Replacing residues in a nanobody against a Flavobacteriales toxin

The target was a toxin from a Flavobacteriales bacterium, with this sequence: MRLIVSRAAADDLEGIWLYTVEHWSVEQADRYVRLILDAFDRIKRDPGAGKTFGHVRLGYLGLKAGSHVVFYRPDHTDRTIEIIRVLHGRMDPESRLKP

The starting nanobody, numbered sequentially along its chain, was: QVQLVESGGGLVQAGGSLRLSCGASGTTFPLNAMGWYRQASGKQRELVASIMTTGFTLYADSVKGRFTISRDNAKNTVYLQMNSLKPEDTAVYYCKAYQHKGGSGNKYWGQGTQVTVSS

Predicted complex (target, then binder):
Amino acid sequence: MRLIVSRAAADDLEGIWLYTVEHWSVEQADRYVRLILDAFDRIKRDPGAGKTFGHVRLGYLGLKAGSHVVFYRPDHTDRTIEIIRVLHGRMDPESRLKP
Amino acid sequence: QVQLVESGGGLVQAGGSLRLSCGASGTTFPLNAMGWYRQASGKQRELVASIMTTGFTLYADSVKGRFTISRDNAKNTVYLQMNSLKPEDTAVYYCKAYQHKGGSGNKYWGQGTQVTVSS
């Protein structure tokens, strides 16, 4: 299936990279973002790898990547997987997944 | 105030190549991230590629191995070399920049350039 990275998820990744640079280093920021991108590859190979949270949004799944959760939605009709957000695990997903 | 100007779009046959450029004005420092998004008719705008000042890159899965993003920090210019183009690559391509300054971040968008790939 084909991955689509939403504008919001791309913004999340850029923000994560910048935050990590400010608190640690460029090298650690590159490694950490690469860890999140590895989770995208896992989702592409196995769209069911994440946990459901239909109690928040029907059809959404979440897969842990480091201290973040990758929220995504498979679309079997289009054979696509949309990466919706990449949020810190301590964040409330209900308030953050509003469009 | 940062302003982005794209160029290099056009009509090309499948299998062909195009190179997009996006120049930034209104700042003397490199932008933290620059990149390309695209929007096909009836679709949402999606990431194509992004590049940080350090050279770290992000690519959409659909363009890996075919597209190459690069930047010239001295000119605040980002490039997208698009090879092996497919009709599915047809879209308006938008330049985006992100600048984190003084504890806040600002996002800037270009006007877009049309890329049309005929079969």
């Amino acid at each position: 299936m084909r991955l689509i990275v939403s504008r919001a998820a791309a913004d999340d990744l850029e923000g994560i990279w910048l935050y990590t640079v400010e608190h640690w280093s460029v090298e650690q920021a590159d490694r950490y973002v690469r860890l999140i991108l590895d989770a995208f590859d896992r989702i592409k190979r196995d769209p069911g790898a994440g946990k459901t949270f239909g109690h928040v949004r029907l059809g959404y799944l979440g897969l842990k990547a480091g201290s973040h959760v990758v929220f995504y939605r498979p679309d079997h009709t289009d054979r696509t997987i949309e990466i919706i957000r990449v949020l810190h695990g301590r964040m409330d997903p209900e308030s953050r997944l509003k469009p | 105030q940062v302003q982005l100007v794209e160029s290099g779009g056009g009509l090309v046959q499948a299998g062909g190549s195009l190179r997009l450029s996006c120049g930034a004005s209104g700042t003397t420092f490199p932008l933290n991230a620059m990149g390309w998004y695209r929007q096909a008719s009836g679709k949402q705008r999606e990431l194509v590629a992004s590049i940080m000042t350090t050279g770290f890159t992000l690519y959409a899965d659909s363009v890996k191995g075919r597209f190459t993003i690069s930047r010239d920090n001295a000119k605040n210019t980002v490039y997208l070399q698009m090879n092996s183009l497919k009709p599915e690559d047809t879209a308006v391509y938008y330049c985006k920049a992100y600048q984190h300054k003084g504890g806040s971040g600002n996002k800037y968008w270009g006007q877009g350039t049309q890329v049309t790939v005929s079969s």

All structures and binding effects described here were computed, not measured.

Round 1 replaced F with S at position 56, in the nanobody's CDR2 loop, and was computed to be unfavorable. Neither design could be placed reliably on the toxin, so no contact explained the cost of losing the aromatic ring. The starting design stayed as the current lead.

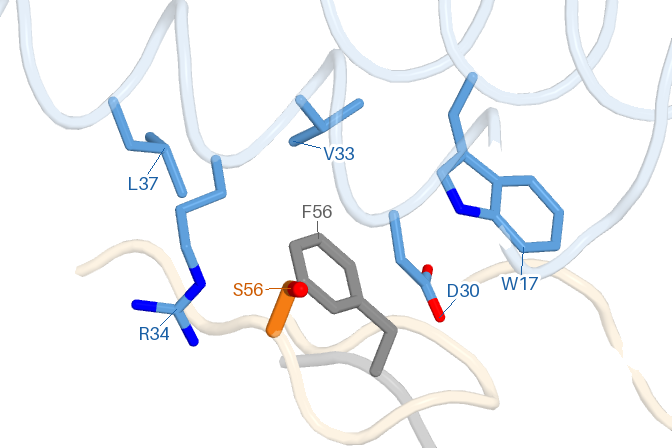
F to S at position 56 with target W17, D30, V33, R34 and L37, showing the old side chain in gray, the new one in orange and the target in blue. Throughout, dashed lines are the polar contacts of just the one model drawn; a bond that most other predictions lack is treated as absent in the text.

Round 2 paired S to D at position 50 (CDR2) with K to N at position 107 (CDR3), giving an expected weaker binder. Both replacements made the nanobody more negative, but its placement remained uncertain and the cause unclear.

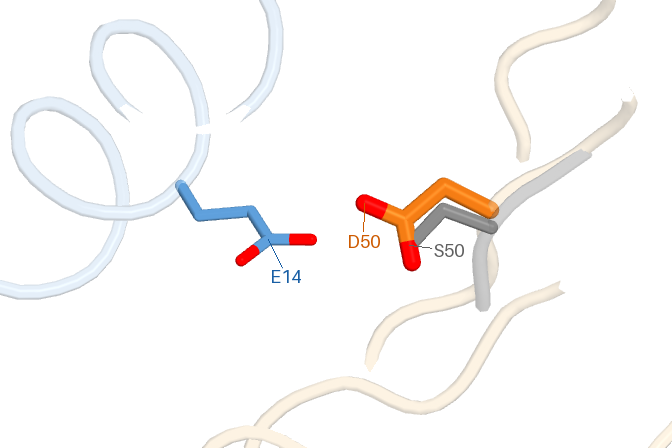
S to D at position 50, with target E14.

In round 3, T to Q at position 54 and F to E at position 56 were together computed to be unfavorable. This more polar CDR2 also lacked a dependable binding mode.

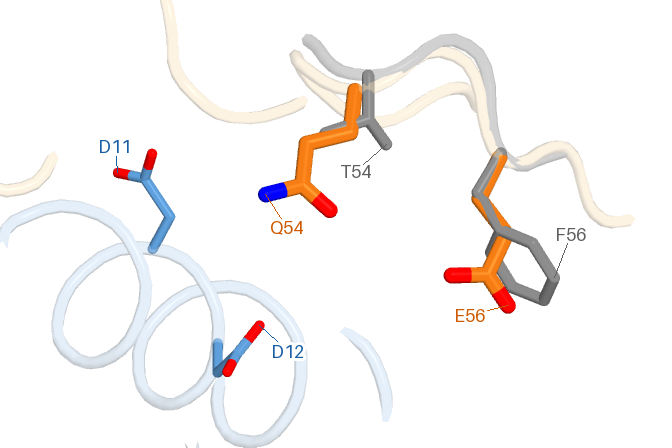
The replacements at positions 54 and 56 with target D11 and D12, the old binder overlaid on the new pose.

Round 4 combined L to H at position 58 (CDR2) with Y to I at position 98 (CDR3), and a weaker binder was expected. Again, there were no trustworthy contacts to interpret.

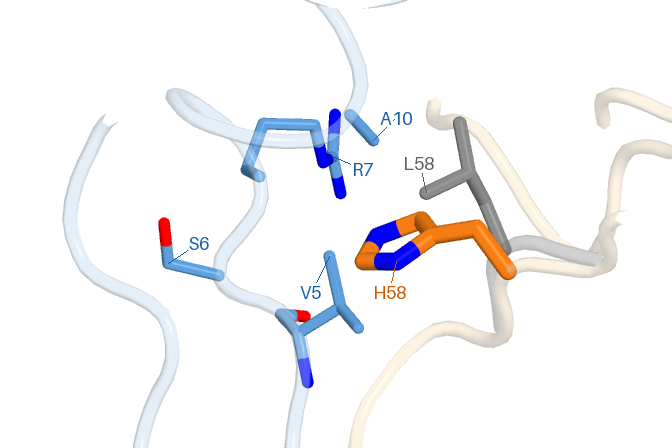
L to H at position 58 with target V5, S6, R7 and A10, the old binder overlaid on the new pose.

M to N at position 52, in round 5, was computed to be unfavorable. It traded a flexible nonpolar CDR2 side chain for a short amide and left the pose unresolved. None of these replacements was carried forward.

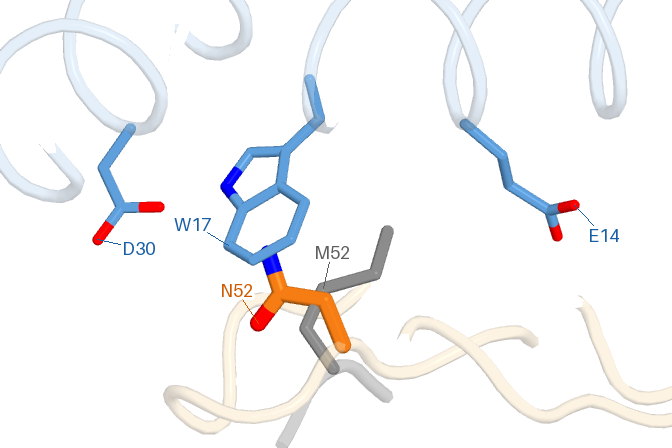
M to N at position 52, with target E14, W17 and D30.

Round 6 introduced T to R at position 53 (CDR2) and Y to R at position 98, and the result was expected to be a much stronger binder. A credible complex emerged. Binder R98 formed a salt bridge with target E14, hydrogen-bonded to the backbone of target D11 and lay against target E14 and L18. Arginine suits such a site, offering a positive, hydrogen-bonding tip on a long, partly nonpolar stem. Binder R53 only grazed target V21, so R98 seemed the likelier contributor, though the pair did not separate them. Both entered the current lead.

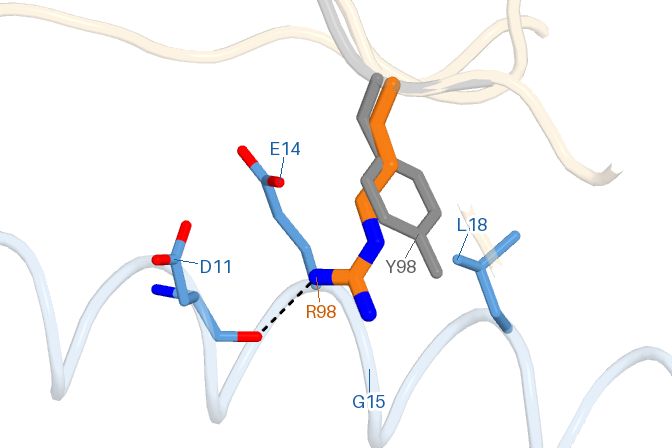
Y to R at position 98, with target D11, E14, G15 and L18.

Round 7, with F to S at position 29 (CDR1) and L to W at position 58, was computed to be favorable. Binder position 29 had no consistent target contact before or after. Binder W58 kept the leucine's contacts with target L13 and L37 and also reached V33, plausibly covering this hydrophobic patch more fully. Binder S50 lost a hydrogen bond to target E14, and binder M52 lost contact with the same residue. Both replacements were kept, their shares of the gain unresolved.

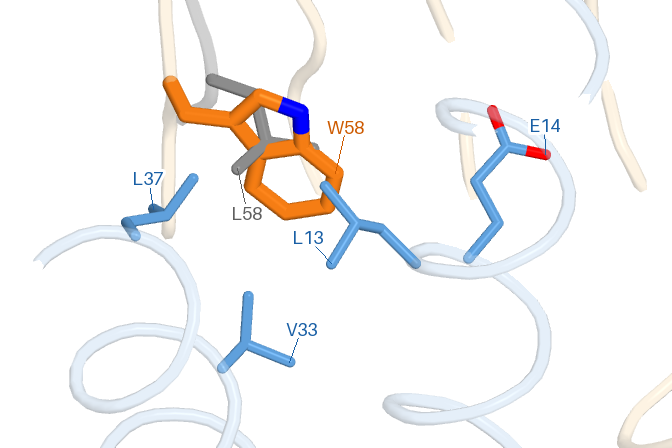
L to W at position 58, with target L13, E14, V33 and L37.

Round 8 changed R to G at position 98, for an expected weaker binder. Glycine retained none of the arginine's contacts with target D11, E14 and L18. Binder W58 also shifted from target V33 toward V5 and A10, while binder Y37 and L47 left target A10. This single replacement supported a real role for R98, which was retained.

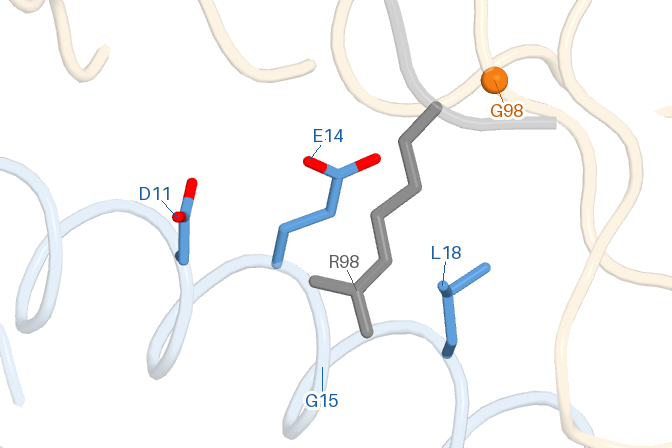
R to G at position 98, with target D11, E14, G15 and L18.

F to L at position 56, in round 9, was computed to be favorable. Leucine touched the same target residues as phenylalanine: D30, V33 and R34. Nearby, binder T54 gained contact and a hydrogen bond with target D30, and binder N32 met target W17, although binder L47 lost its backbone hydrogen bond and contact with target V5. The smaller, still hydrophobic side chain may have let CDR2 settle closer. L56 joined the current lead.

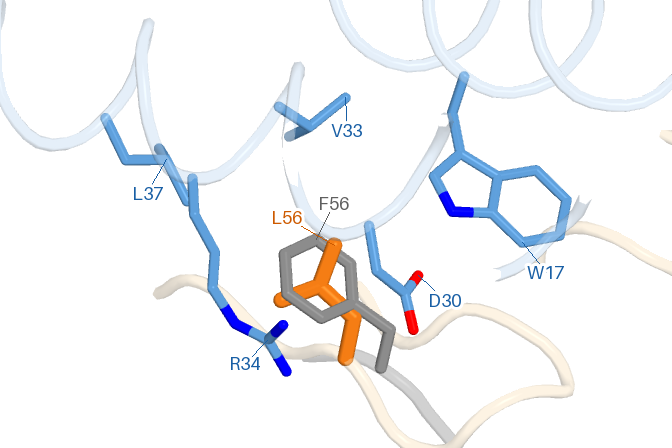
F to L at position 56, with target W17, D30, V33, R34 and L37.

Round 10 made N to W at position 32 (CDR1) and M to L at position 52, and was expected to yield a weaker binder. Both positions still touched target W17, and position 32 still touched target L18. Elsewhere, binder W58 lost target V33, and binder K101 lost target G15 and a backbone hydrogen bond to target E22. New contacts with target V5 and D11 apparently did not compensate. The altered shapes may have nudged the nanobody out of place, and both were dropped.

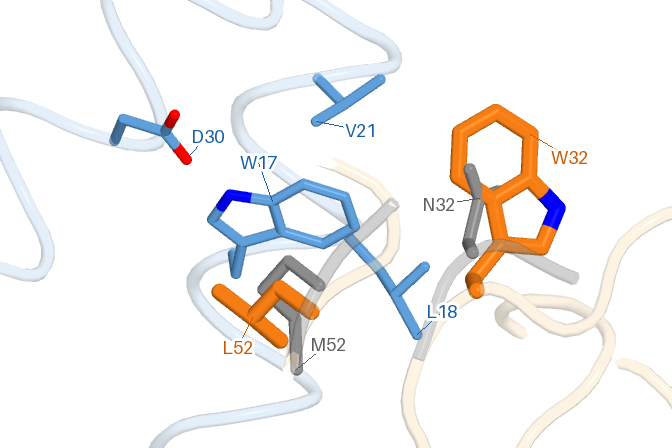
N to W at position 32 and M to L at position 52, with target W17, L18, V21 and D30.

In round 11, R to N at position 53 with L to Y at position 56 was computed to be strongly unfavorable. The complex could no longer be modelled reliably. Binder R53 had only brushed target W17, V21 and V26, whereas L56 had rested against target D30, V33 and R34. Tyrosine's bulk and hydroxyl may have fitted poorly there, but the loss of arginine could also have mattered. Neither was kept.

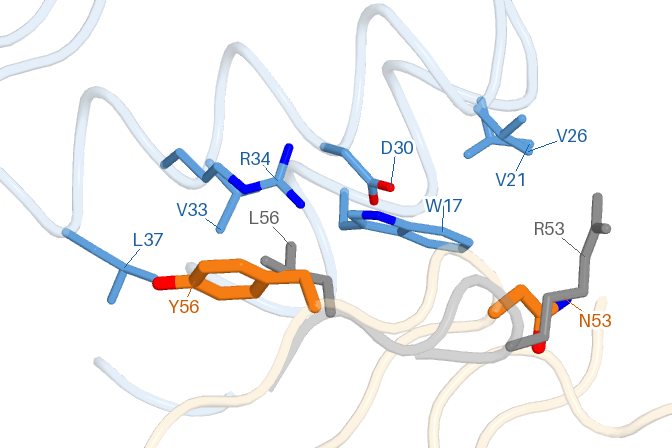
The replacements at positions 53 and 56, overlaid on the earlier pose, with target W17, V21, V26, D30, V33 and R34.

Round 12 combined R to L at position 98 with H to Y at position 100, both in CDR3, and a much weaker binder was expected. No dependable pose remained. Leucine could not supply the arginine's salt bridge to target E14 or its hydrogen bond to target D11. Yet glycine at 98 had preserved a pose, so leucine's shape or the enlargement of binder H100, previously just skimming target L18 and E22, may have added harm. The current lead stood.

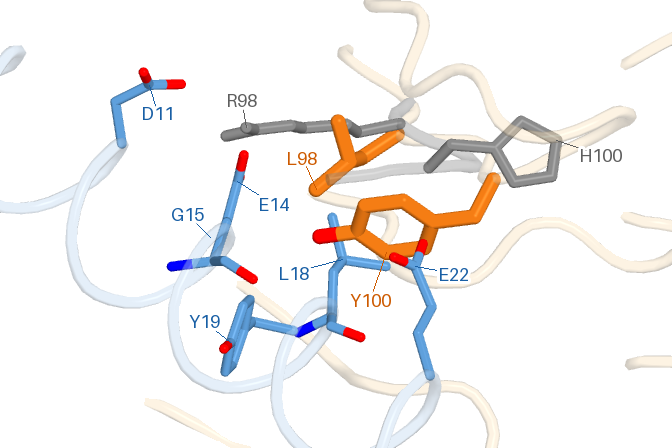
The replacements at positions 98 and 100, overlaid on the earlier pose, with target D11, E14, L18 and E22.

Round 13 brought T to F at position 54 and Q to P at position 99 (CDR3), which were computed to be highly unfavorable. The placement again became uncertain. Binder T54 had nestled among target W17, V26 and D30, making a hydrogen bond to D30 that a phenyl ring could not offer. Binder Q99 had hardly met target L18, but proline could have distorted the loop beside R98. Either might have been responsible, and both were discarded.

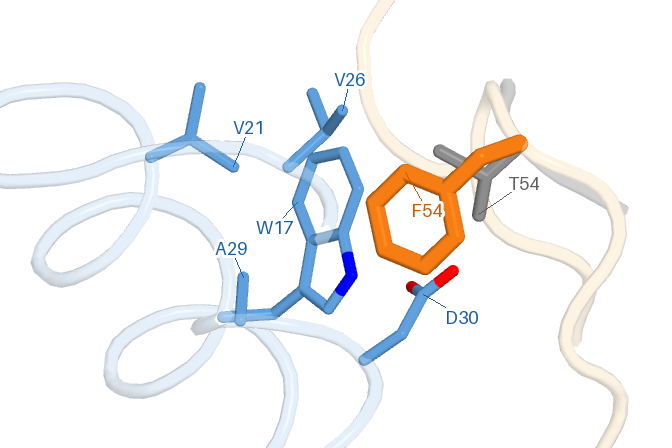
T to F at position 54, overlaid on the earlier pose, with target W17, V21, V26, A29 and D30.

Round 14 replaced L with Q at position 56, producing an expected much weaker binder. Glutamine left target D30, V33 and R34 for target L37. Binder T54 lost its hydrogen bond to target D30, and framework residue D61 let go of target L3, though binder R53 leaned more on target W17. Since glutamine is similar to leucine in size, polarity was the likely problem, consistent with the earlier serine and glutamate results. L56 stayed.

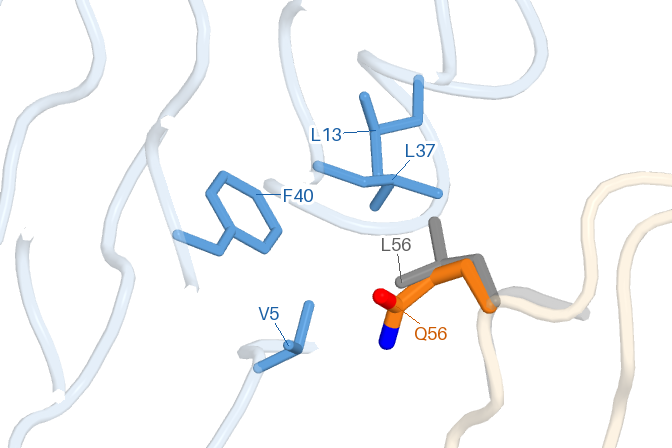
L to Q at position 56 with target V5, L13, L37 and F40, the old binder overlaid on the new pose.

S to T at position 50, in round 15, was computed to be about neutral. Both small hydroxyl side chains made only glancing contact with target E14, and binder K101 lost contact with target L18. The extra methyl seemed tolerated but unhelpful, so the current lead kept serine.

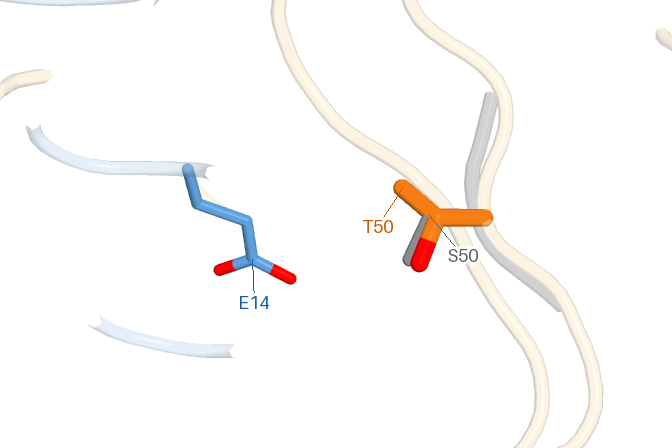
S to T at position 50, with target E14.

Round 16 paired R to Y at position 53 with W to F at position 58 and was computed to be unfavorable. Binder Y53 remained peripheral, just brushing target W17. Binder F58 kept target L37 but lost L13 and V33, while binder M52 regained target E14. Poorer coverage of the hydrophobic patch was a plausible cause, though not an isolated one. Neither replacement was adopted.

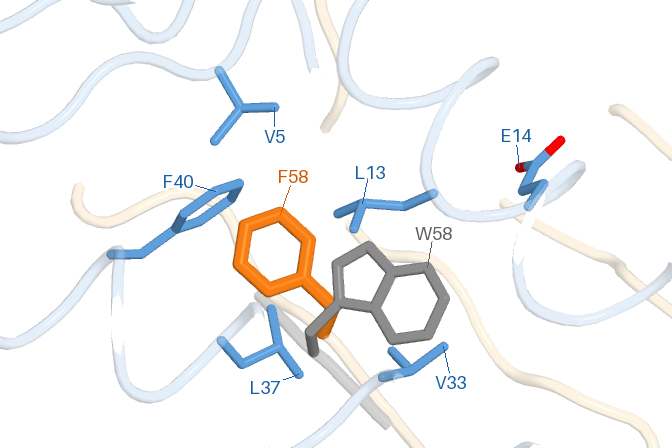
W to F at position 58, with target L13, E14, V33, L37 and F40.

With N to W at position 32 and W to G at position 58, round 17 was expected to give a far weaker binder. No reliable complex was obtained. Binder W32 had been compatible with a pose in round 10, so suspicion fell mainly on glycine, which left no side chain to cover target L13, V33 and L37. The pair was set aside.

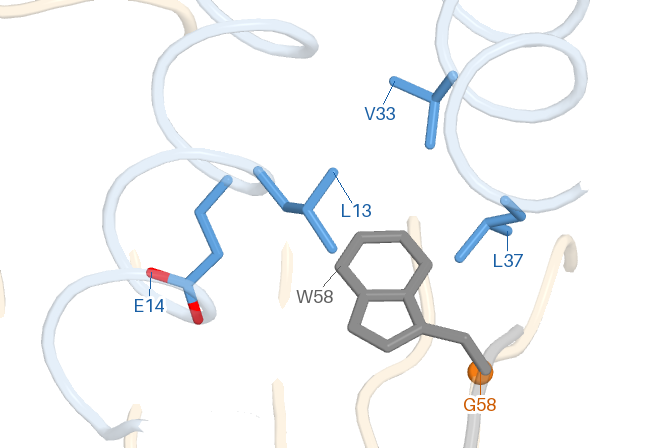
W to G at position 58, overlaid on the earlier pose, with target L13, E14, V33 and L37.

Round 18 made S to R at position 50 and M to Y at position 52, and was computed to be strongly unfavorable. Binder R50 gained a salt bridge with target E14 and a hydrogen bond to the backbone of target A10, touching both residues, and binder Y52 kept target W17. However, binder W58 slid from target L13 and V33 toward V5, and binder D61 lost contact with target L3. The bulkier pair probably displaced packing worth more than the new salt bridge, and was not kept.

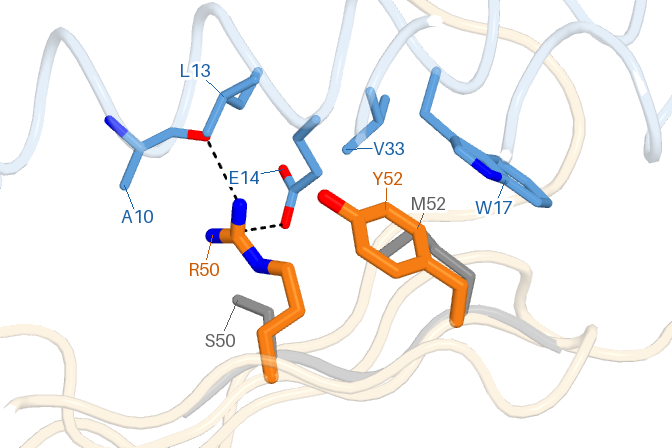
S to R at position 50 and M to Y at position 52, with target A10, L13, E14, W17 and V33.

The best design overall came from round 9 and was expected to be a much stronger binder than the start, with a confidently modelled interface. It carried S29, R53, L56, W58 and R98: QVQLVESGGGLVQAGGSLRLSCGASGTTSPLNAMGWYRQASGKQRELVASIMRTGLTWYADSVKGRFTISRDNAKNTVYLQMNSLKPEDTAVYYCKARQHKGGSGNKYWGQGTQVTVSS

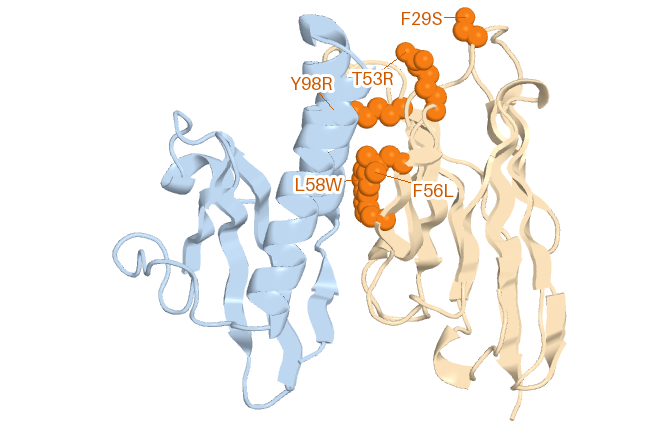
The whole final complex, with the target in pale blue, the binder in pale orange and side chains that differ from the start as orange spheres.

The predictions favored positive charge facing the acidic target residues D11 and E14. Binder R98 was the best-supported example, with K96 bridging to both and K107 to D11. They also favored hydrophobic cover on the neighboring helical surface: a broad tryptophan at binder position 58 over target L13, V33 and L37, and a compact leucine at 56 against target D30, V33 and R34.

Around these anchors, the preferred design kept a small hydrogen-bonding T54 at target D30, and N32 and M52 against target W17. Binder K101 lay along target G15, L18 and Y19, and framework D61 held target L3 and K44, although these two binder positions were never varied. Binder R45 sat near the like-charged target R7, an untested possible liability.

The predictions argued against removing R98, making position 56 polar, shrinking position 58, or enlarging positions 50 and 52 together, though several of these lessons rested on paired replacements. A new salt bridge was not enough when the hydrophobic contacts slipped.